Scientist: A phenylalanine on one strand of the target, ribosome hibernation promoting factor, sits among hydrophobic side chains of our 87-residue minibinder.

The target is MQVHNVNLPITVTGRHVSVTEAMREYAQKKIEHLHLDYPRIIDVKVILDVEKKARQKAEIILHCANHIVIEVDTVSDDIYASIDDCISKMARRMRKYKTRLLKSHHRPRQGSIKHLEETVFHEDAMETTDEHIEPVIIHKENYRVKPLFPDEAIMDLELSERPFVMFHNAKSNRIAIIFRRKDGEYGMIEPDAGSQAA

The starting binder is HDDAEEIRAAAARVLRLVLRRIARRDGIDLDGENQRPYFLVLDGRFFVFLLPTPDDDEPRDAEATLYEVKVSPRELSALARALALAQ

Here is the predicted structure of the unmutated complex.
């Protein structure tokens, strides 16, 4: 049993059902046995919904750093069976992510990505008074640069809709960018801030 | 290759225009600011990160500003070539 899962904040709420202590303990025990050692996990939310005997839904929502949210759900005629199936789905997603990070070959990622704070520019930055093409800021956003190891940054990349992750590389103590290469491998560069042509 | 100096010079002109544009748009004084720009050309797109200069070498969270900037195809090619030389 991995110790770090034991203290994970887990919330169990009910819709159309009063969550019993048995339900809560069952969900908590199952989640604590998951390998949630990546990405950085903030909390887990479990929603149990029993509308009718034949429609007992379990939903597990994993809140991770960087506004990443992963969720799975299942409906069945037994709330405990629905919980088990959600756990299996989450475990398969976590194993799939881990396997892709450990193997050299990969494929494009399509996971759900939380919105980042951004500012949209709607006007041409410069009017068209100059026939020369002026640089146009087409997107601006706040970007959090976190201290990460490269394998953690790869996980962030796989969960992001961006083709790159910039981070503070905790291994090298330098700013780094990880991205997907055209050949399907991952690339990493550690640019020097003064490396622009001057 | 003698072309490397020309590639760097062409890219430098583009980078100065881009940074001036950002500075004007956001009211940033790049000469007096304690921020470092990082540039990335990836998959035909051009990005600029403005990251606060750290006072020490310890890893830490930082709030950067990420810009995506559209430049002409000639300018993008110059940037991509210059950045490839710097790697």
């Amino acid at each position: 049993m991995q110790v770090h899962n034991v203290n994970l904040p887990i919330t169990v709420t009910g819709r159309h059902v009063s969550v019993t202590e048995a339900m809560r303990e069952y969900a908590q025990k199952k989640i604590e046995h998951l390998h949630l050692d990546y990405p950085r996990i903030i909390d887990v939310k479990v929603i149990l919904d029993v509308e009718k005997k034949a429609r007992q839904k379990a939903e597990i929502i994993l809140h991770c750093a960087n506004h990443i949210v992963i969720e799975v759900d299942t409906v069945s005629d037994d709330i405990y069976a629905s919980i088990d199936d959600c756990i299996s789905k989450m475990a398969r997603r976590m194993r799939k992510y881990k396997t892709r990070l450990l193997k050299s070959h990969h494929r494009p990622r399509q996971g759900s990505i939380k919105h980042l704070e951004e500012t949209v520019f709607h006007e041409d930055a410069m009017e068209t008074t100059d026939e020369h093409i002026e640089p146009v800021i087409i997107h601006k956003e706040n970007y959090r640069v976190k201290p990460l190891f490269p394998d953690e940054a790869i996980m962030d990349l796989e969960l992001s809709e961006r083709p790159f992750v910039m981070f503070h590389n905790a291994k090298s103590n330098r700013i780094a960018i990880i991205f997907r290469r055209k050949d399907g491998e991952y690339g990493m560069i550690e640019p020097d801030a003064g490396s622009q042509a001057a | 290759h003698d072309d490397a100096e020309e590639i760097r010079a062409a890219a430098a002109r583009v980078l100065r225009l881009v940074l001036r544009r950002i500075a004007r748009r956001d009211g940033i004084d790049l000469d007096g600011e304690n921020q470092r720009p990082y540039f990335l050309v990836l998959d035909g797109r051009f990005f600029v990160f403005l990251l606060p200069t750290p006072d020490d070498d310890e890893p830490r969270d930082a709030e950067a500003t990420l810009y995506e900037v559209k430049v002409s195809p000639r300018e993008l090619s110059a940037l991509a070539r210059a950045l490839a030389l710097a790697q």

How do they meet?

Colleague: That residue, target Phe164, touches binder Leu40, Leu42, Phe47, Phe49 and Leu66. The binder's third strand pairs with the target's backbone between Val136 and Val145, and its first helix covers target Pro135 and Ile137. Every structure and every gain, loss or tie here is a computational estimate, not a measurement.

Scientist: The best design so far serves as each trial's parent. What do L40R, R60Q and E68S do?

Colleague: They are predicted to destabilize the complex greatly. In the first strand, Leu40 lies against target Phe164 and Ile177; arginine leaves both for Ile189, plausibly because charge suits that greasy patch poorly. Ser68 keeps its backbone hydrogen bonds but stops packing against target Ile138.

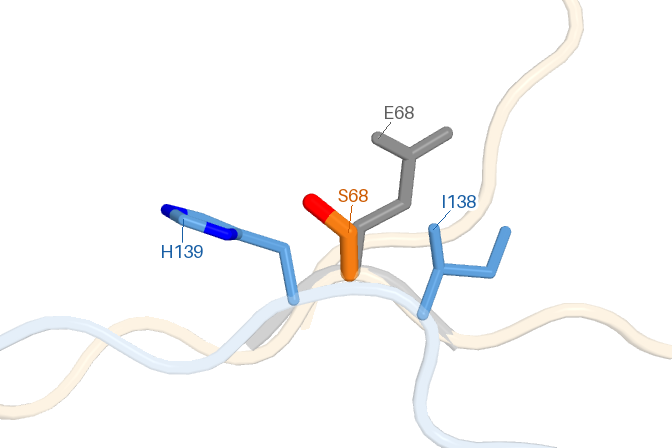
E68S beside target Ile138 and His139, with the old side chain gray, the new one orange and target residues blue. Dashes in these pictures mark polar contacts in a single prediction; the discussion ignores those that don't recur across predictions.

Scientist: And D26N, F39H and E68K?

Colleague: Predicted binding is sharply reduced. No reliable arrangement emerges, so the new contacts are unknown. Removing Asp26's charge forfeits its salt bridge to target Lys140, which may contribute.

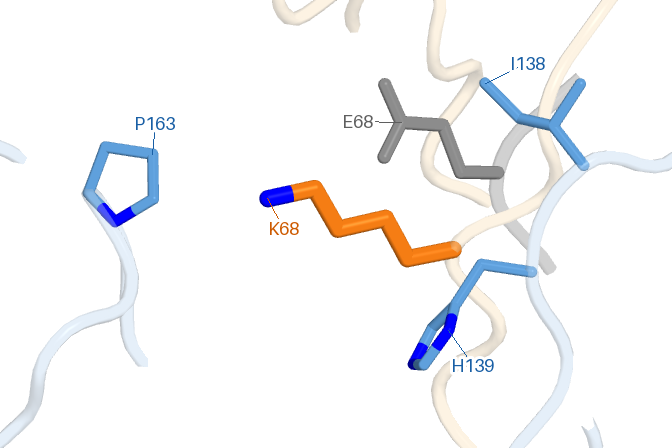
E68K laid onto the parent's pose, with target Ile138, His139 and Pro163.

Scientist: How about R21A, I22L and V71I?

Colleague: Predicted binding is essentially unchanged, so the parent stays. In the first helix, Leu22 takes over the contact with target Ile137 and Ala21 meets Pro135, which loop residue Ile71 touches as valine does. Similar hydrophobic side chains seem acceptable here.

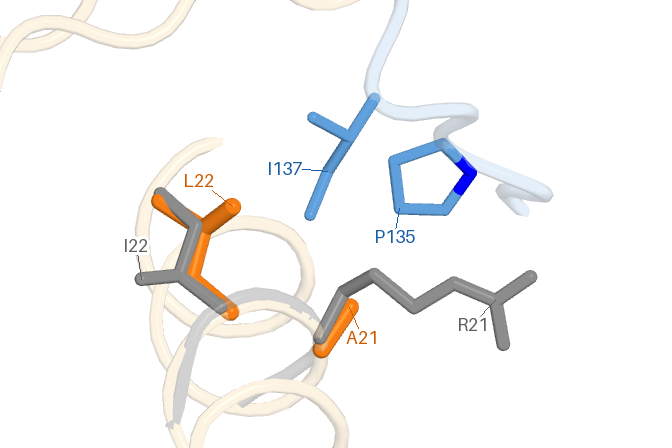
R21A and I22L near target Pro135 and Ile137.

Scientist: What follows from A12V, L17M and L66E?

Colleague: That variant scores below the parent. Third-strand Leu66 rests against target Glu141, Tyr143, Arg162 and Phe164. Glutamate retains the backbone pairing and the Phe164 contact, but sets its negative charge near Glu141. Repulsion may outweigh Met17's added reach to target His132.

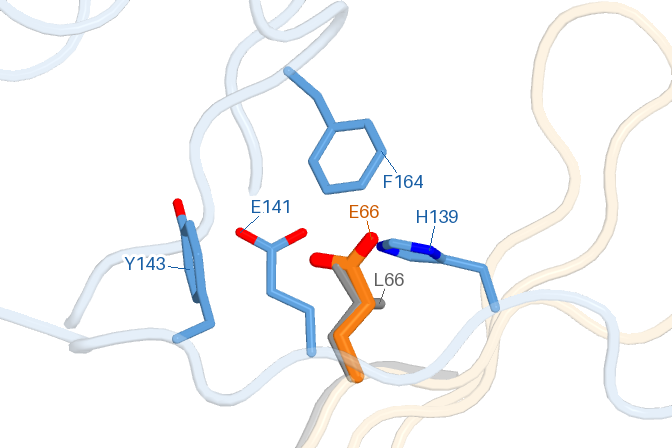
L66E among target His139, Glu141, Tyr143 and Phe164.

Scientist: What about L30I, D61E and L83F?

Colleague: They are predicted to strengthen binding, and this becomes the parent. Loop residue Glu61 preserves aspartate's salt bridge to target Arg144, and its longer side chain also lies along Arg144 and Lys146. Ile30 makes no lasting contact and Phe83 only grazes target Glu118. Glu61 is a plausible contributor, but no variant isolates it.

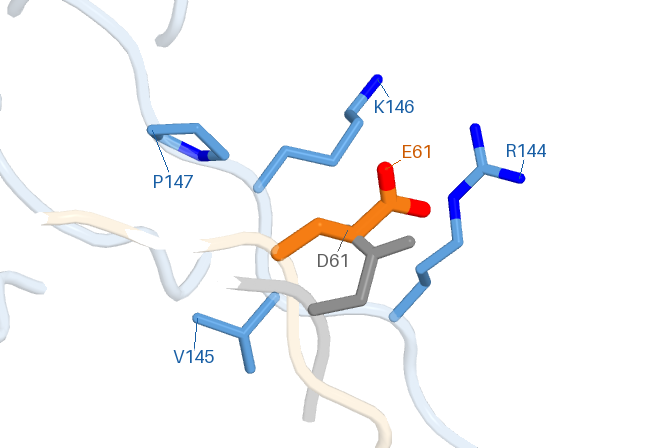
D61E beside target Arg144, Val145, Lys146 and Pro147.

Scientist: Where do F39G, A64N and Q87R lead?

Colleague: Predicted binding is reduced. Gly39 gives up phenylalanine's contact with target Gln196, and glycine generally favors strands poorly. Asn64 keeps its backbone pairing with target Tyr143 and adds packing there, but the binder moves, drawing its Tyr38 off target Met166 and Ile175.

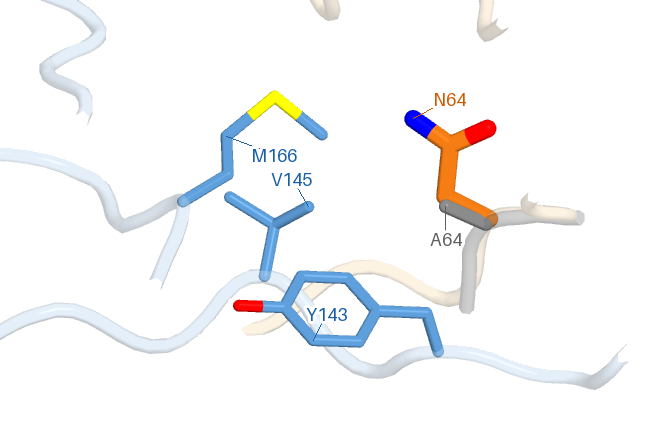
A64N near target Tyr143, Val145 and Met166.

Scientist: And R16I, L17T and A64M?

Colleague: The variant scores far below the parent. Met64 reaches target Tyr143, Val145 and Met166, and Thr17 settles against Pro135, so the contacts hardly explain the drop. Both larger replacements for Ala64 occur in weaker-scoring designs, suggesting limited room, though other substitutions accompany them.

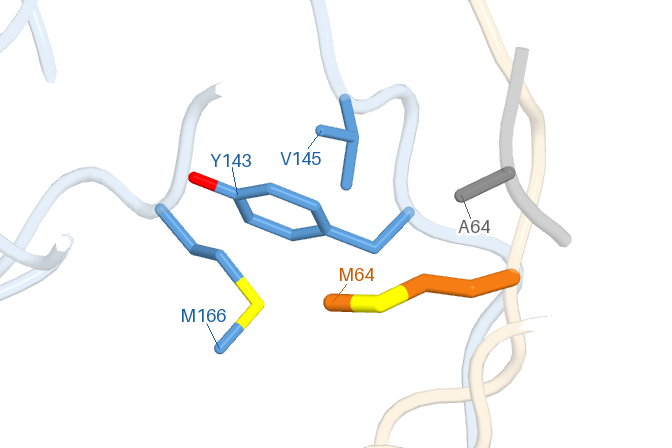
A64M with target Tyr143, Val145 and Met166.

Scientist: What happens with L40E, R45P and K70A?

Colleague: They are predicted to weaken binding greatly. Glu40 holds target Ile177 but loses Phe164, as does binder Leu66. Either charge at position 40 thus seems unwelcome. Pro45 may also distort the binder's second strand, while Ala70 preserves lysine's contacts with target Val136 and Ile138.

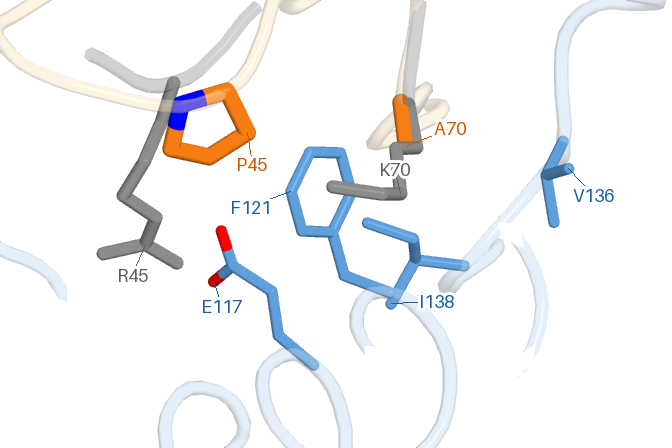
K70A and R45P, with target Glu117, Phe121, Val136 and Ile138.

Scientist: How do I22V, L42I and E68D fare?

Colleague: They are predicted to destabilize the complex. The shorter Val22 only brushes target Ile137, which isoleucine and leucine both cover, so reach may matter. First-strand Ile42 keeps target Pro163, Phe164 and Phe179 and adds Leu116. Asp68 maintains the strand pairing, but binder Val69 slips off target Pro135.

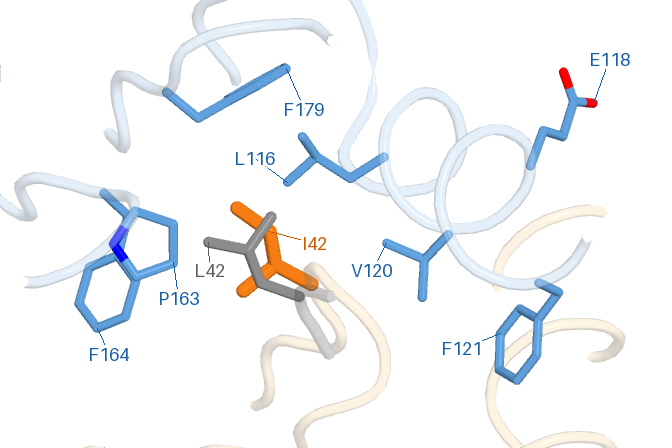
L42I with target Leu116, Glu118, Val120, Phe121, Pro163, Phe164 and Phe179.

Scientist: What of I22F, Y38W and Y67G?

Colleague: Predicted binding is greatly reduced. Gly67 removes the third-strand ring lying against target Ile137 and Lys140, probably leaving a gap, even though Phe22 now touches both. Trp38 retains tyrosine's contacts with target Met166, Ile175 and Pro191 but loses Ala193. Their separate effects are unknown.

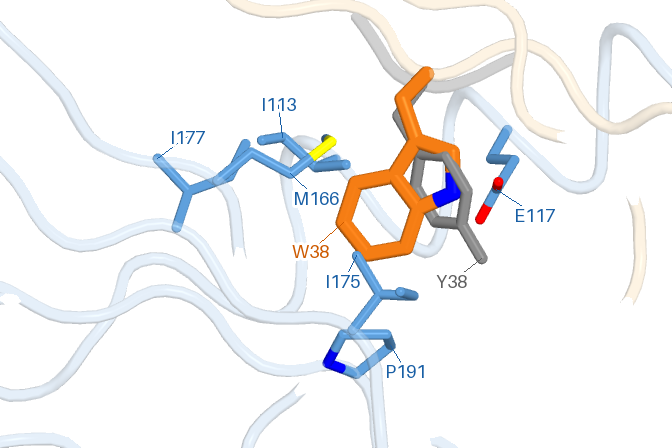
Y38W with target Ile113, Glu117, Met166, Ile175, Ile177 and Pro191.

Scientist: And L15Y, P59A and Q87D?

Colleague: This design scores below the parent. Tyr15 loses leucine's contact with target Gln196. Ala59 still touches target His168 but not Asn173, and binder Asp57's backbone hydrogen bond to Asn173 disappears. Proline may help hold that loop in shape.

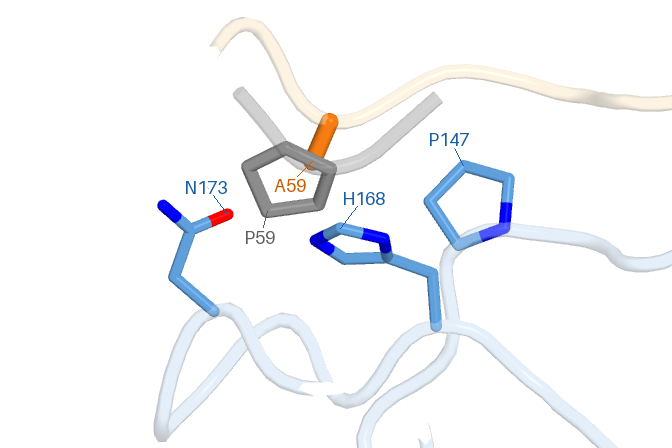
P59A near target Pro147, His168 and Asn173.

Scientist: What comes of L17A, G32P and E75H?

Colleague: Predicted binding is improved, and all three carry into a new parent. Where Leu17 only skims target Pro135, Ala17 nestles against Ile133 and Pro135, perhaps letting the helix approach more closely. Loop residue Pro32 meets target Phe121, and second-helix His75 rests on Ile133. As the binder resettles, its Leu19 also reaches Phe121 and its Arg13 forms a salt bridge with target Glu131. The gain belongs to the set.

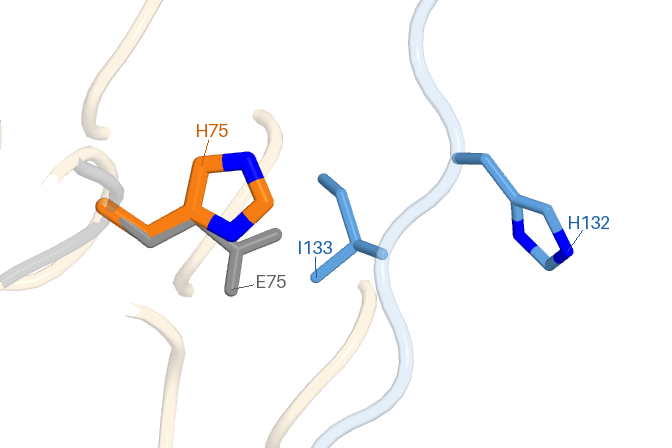
E75H beside target His132 and Ile133.

Scientist: What do L19S, R21Q and F83Y do?

Colleague: They are predicted to weaken binding. Small, polar Ser19 abandons target Phe121, as does binder Pro32. Gln21 loses arginine's hydrogen bond to the target's Pro135 backbone and its contact with Ile137. In this parent, Phe83 lies along target Ser112, Ile113 and Lys114; tyrosine meets Ile189 instead. Any of these losses could matter.

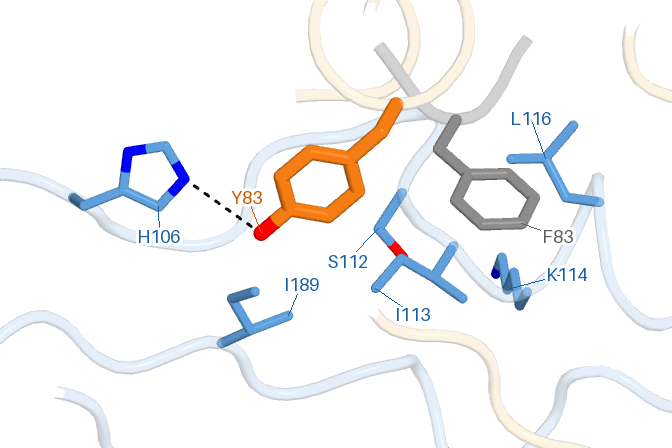
F83Y with target His106, Ser112, Ile113, Lys114, Leu116 and Ile189.

Scientist: How about D31T, L51I and P59R?

Colleague: The variant scores about level with the parent, which stays. Second-strand Ile51 sits more loosely than leucine against target Val145, Met166 and Ile175, while binder Arg60 gains target Pro147, possibly compensating. Arg59 has no lasting contact, but proline's are faint in this parent, so it appears dispensable here.

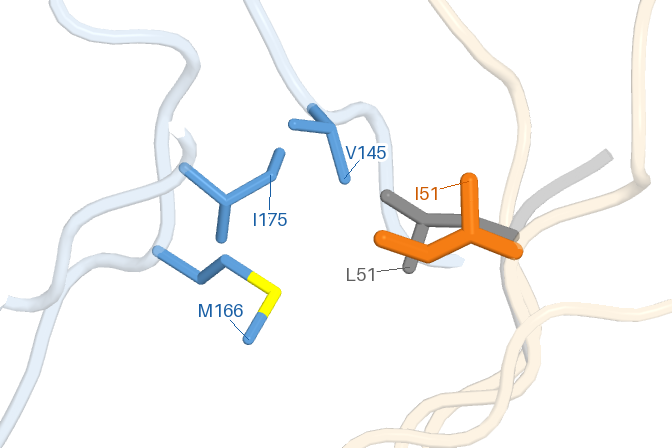
L51I facing target Val145, Met166 and Ile175.

Scientist: And A62V, T65E and K70R?

Colleague: Predicted binding is about the same, and the parent is kept. The third strand's pairing persists, Val62 adds packing against target Val145, and Glu65 gains a salt bridge to Lys140. Arg70 mirrors lysine's contacts. Losses in the first helix, including binder Arg13's bridge to target Glu131, may offset the additions.

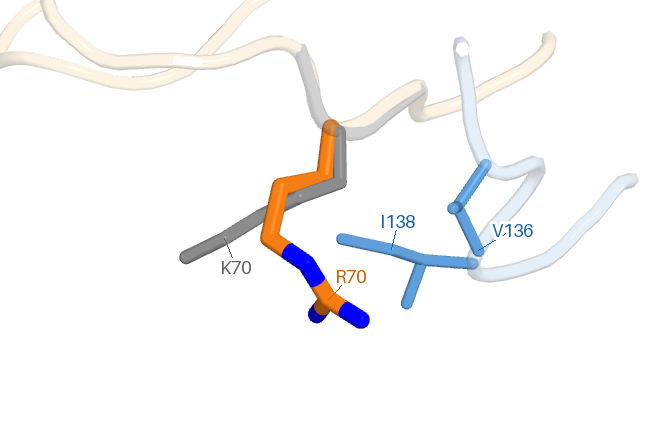
K70R beside target Val136 and Ile138.

Scientist: Which design leads overall?

Colleague: The one carrying L17A, L30I, G32P, D61E, E75H and L83F. It scores above the start, with a confidently predicted interface.

Its sequence is HDDAEEIRAAAARVLRAVLRRIARRDGIDIDPENQRPYFLVLDGRFFVFLLPTPDDDEPREAEATLYEVKVSPRHLSALARAFALAQ

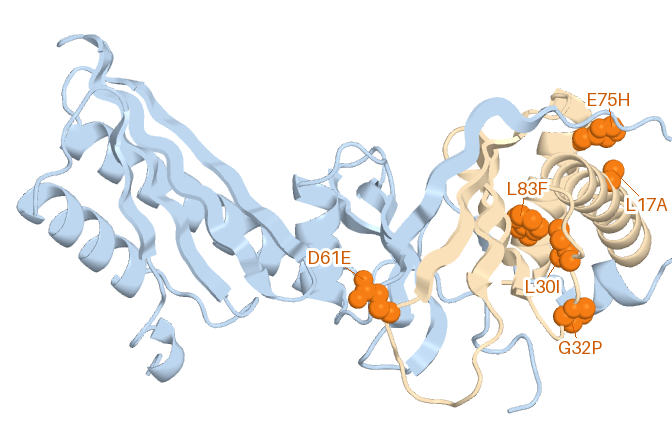
The final complex, with the target pale blue, the binder pale orange and side chains that differ from the start as orange spheres.

Scientist: What does this target want from a binder?

Colleague: The predictions favor a strand, binder positions 62 to 70, paired with the target's backbone, and hydrophobic residues at 40, 42, 47, 49 and 66 around target Phe164. They favor tyrosines at binder 38 and 67, isoleucine or leucine at 22 against target Ile137, and acids at 26 and 61 facing target Lys140 and Arg144. The best design adds a small residue at binder 17 near target Pro135, nonpolar residues at 19, 30 and 32 against target Phe121, and rings at 75 and 83. They disfavor charge at binder 40, an acid at 66, larger residues at 64 and glycine in the strands. Since the substitutions come in groups, each single-position preference remains an inference.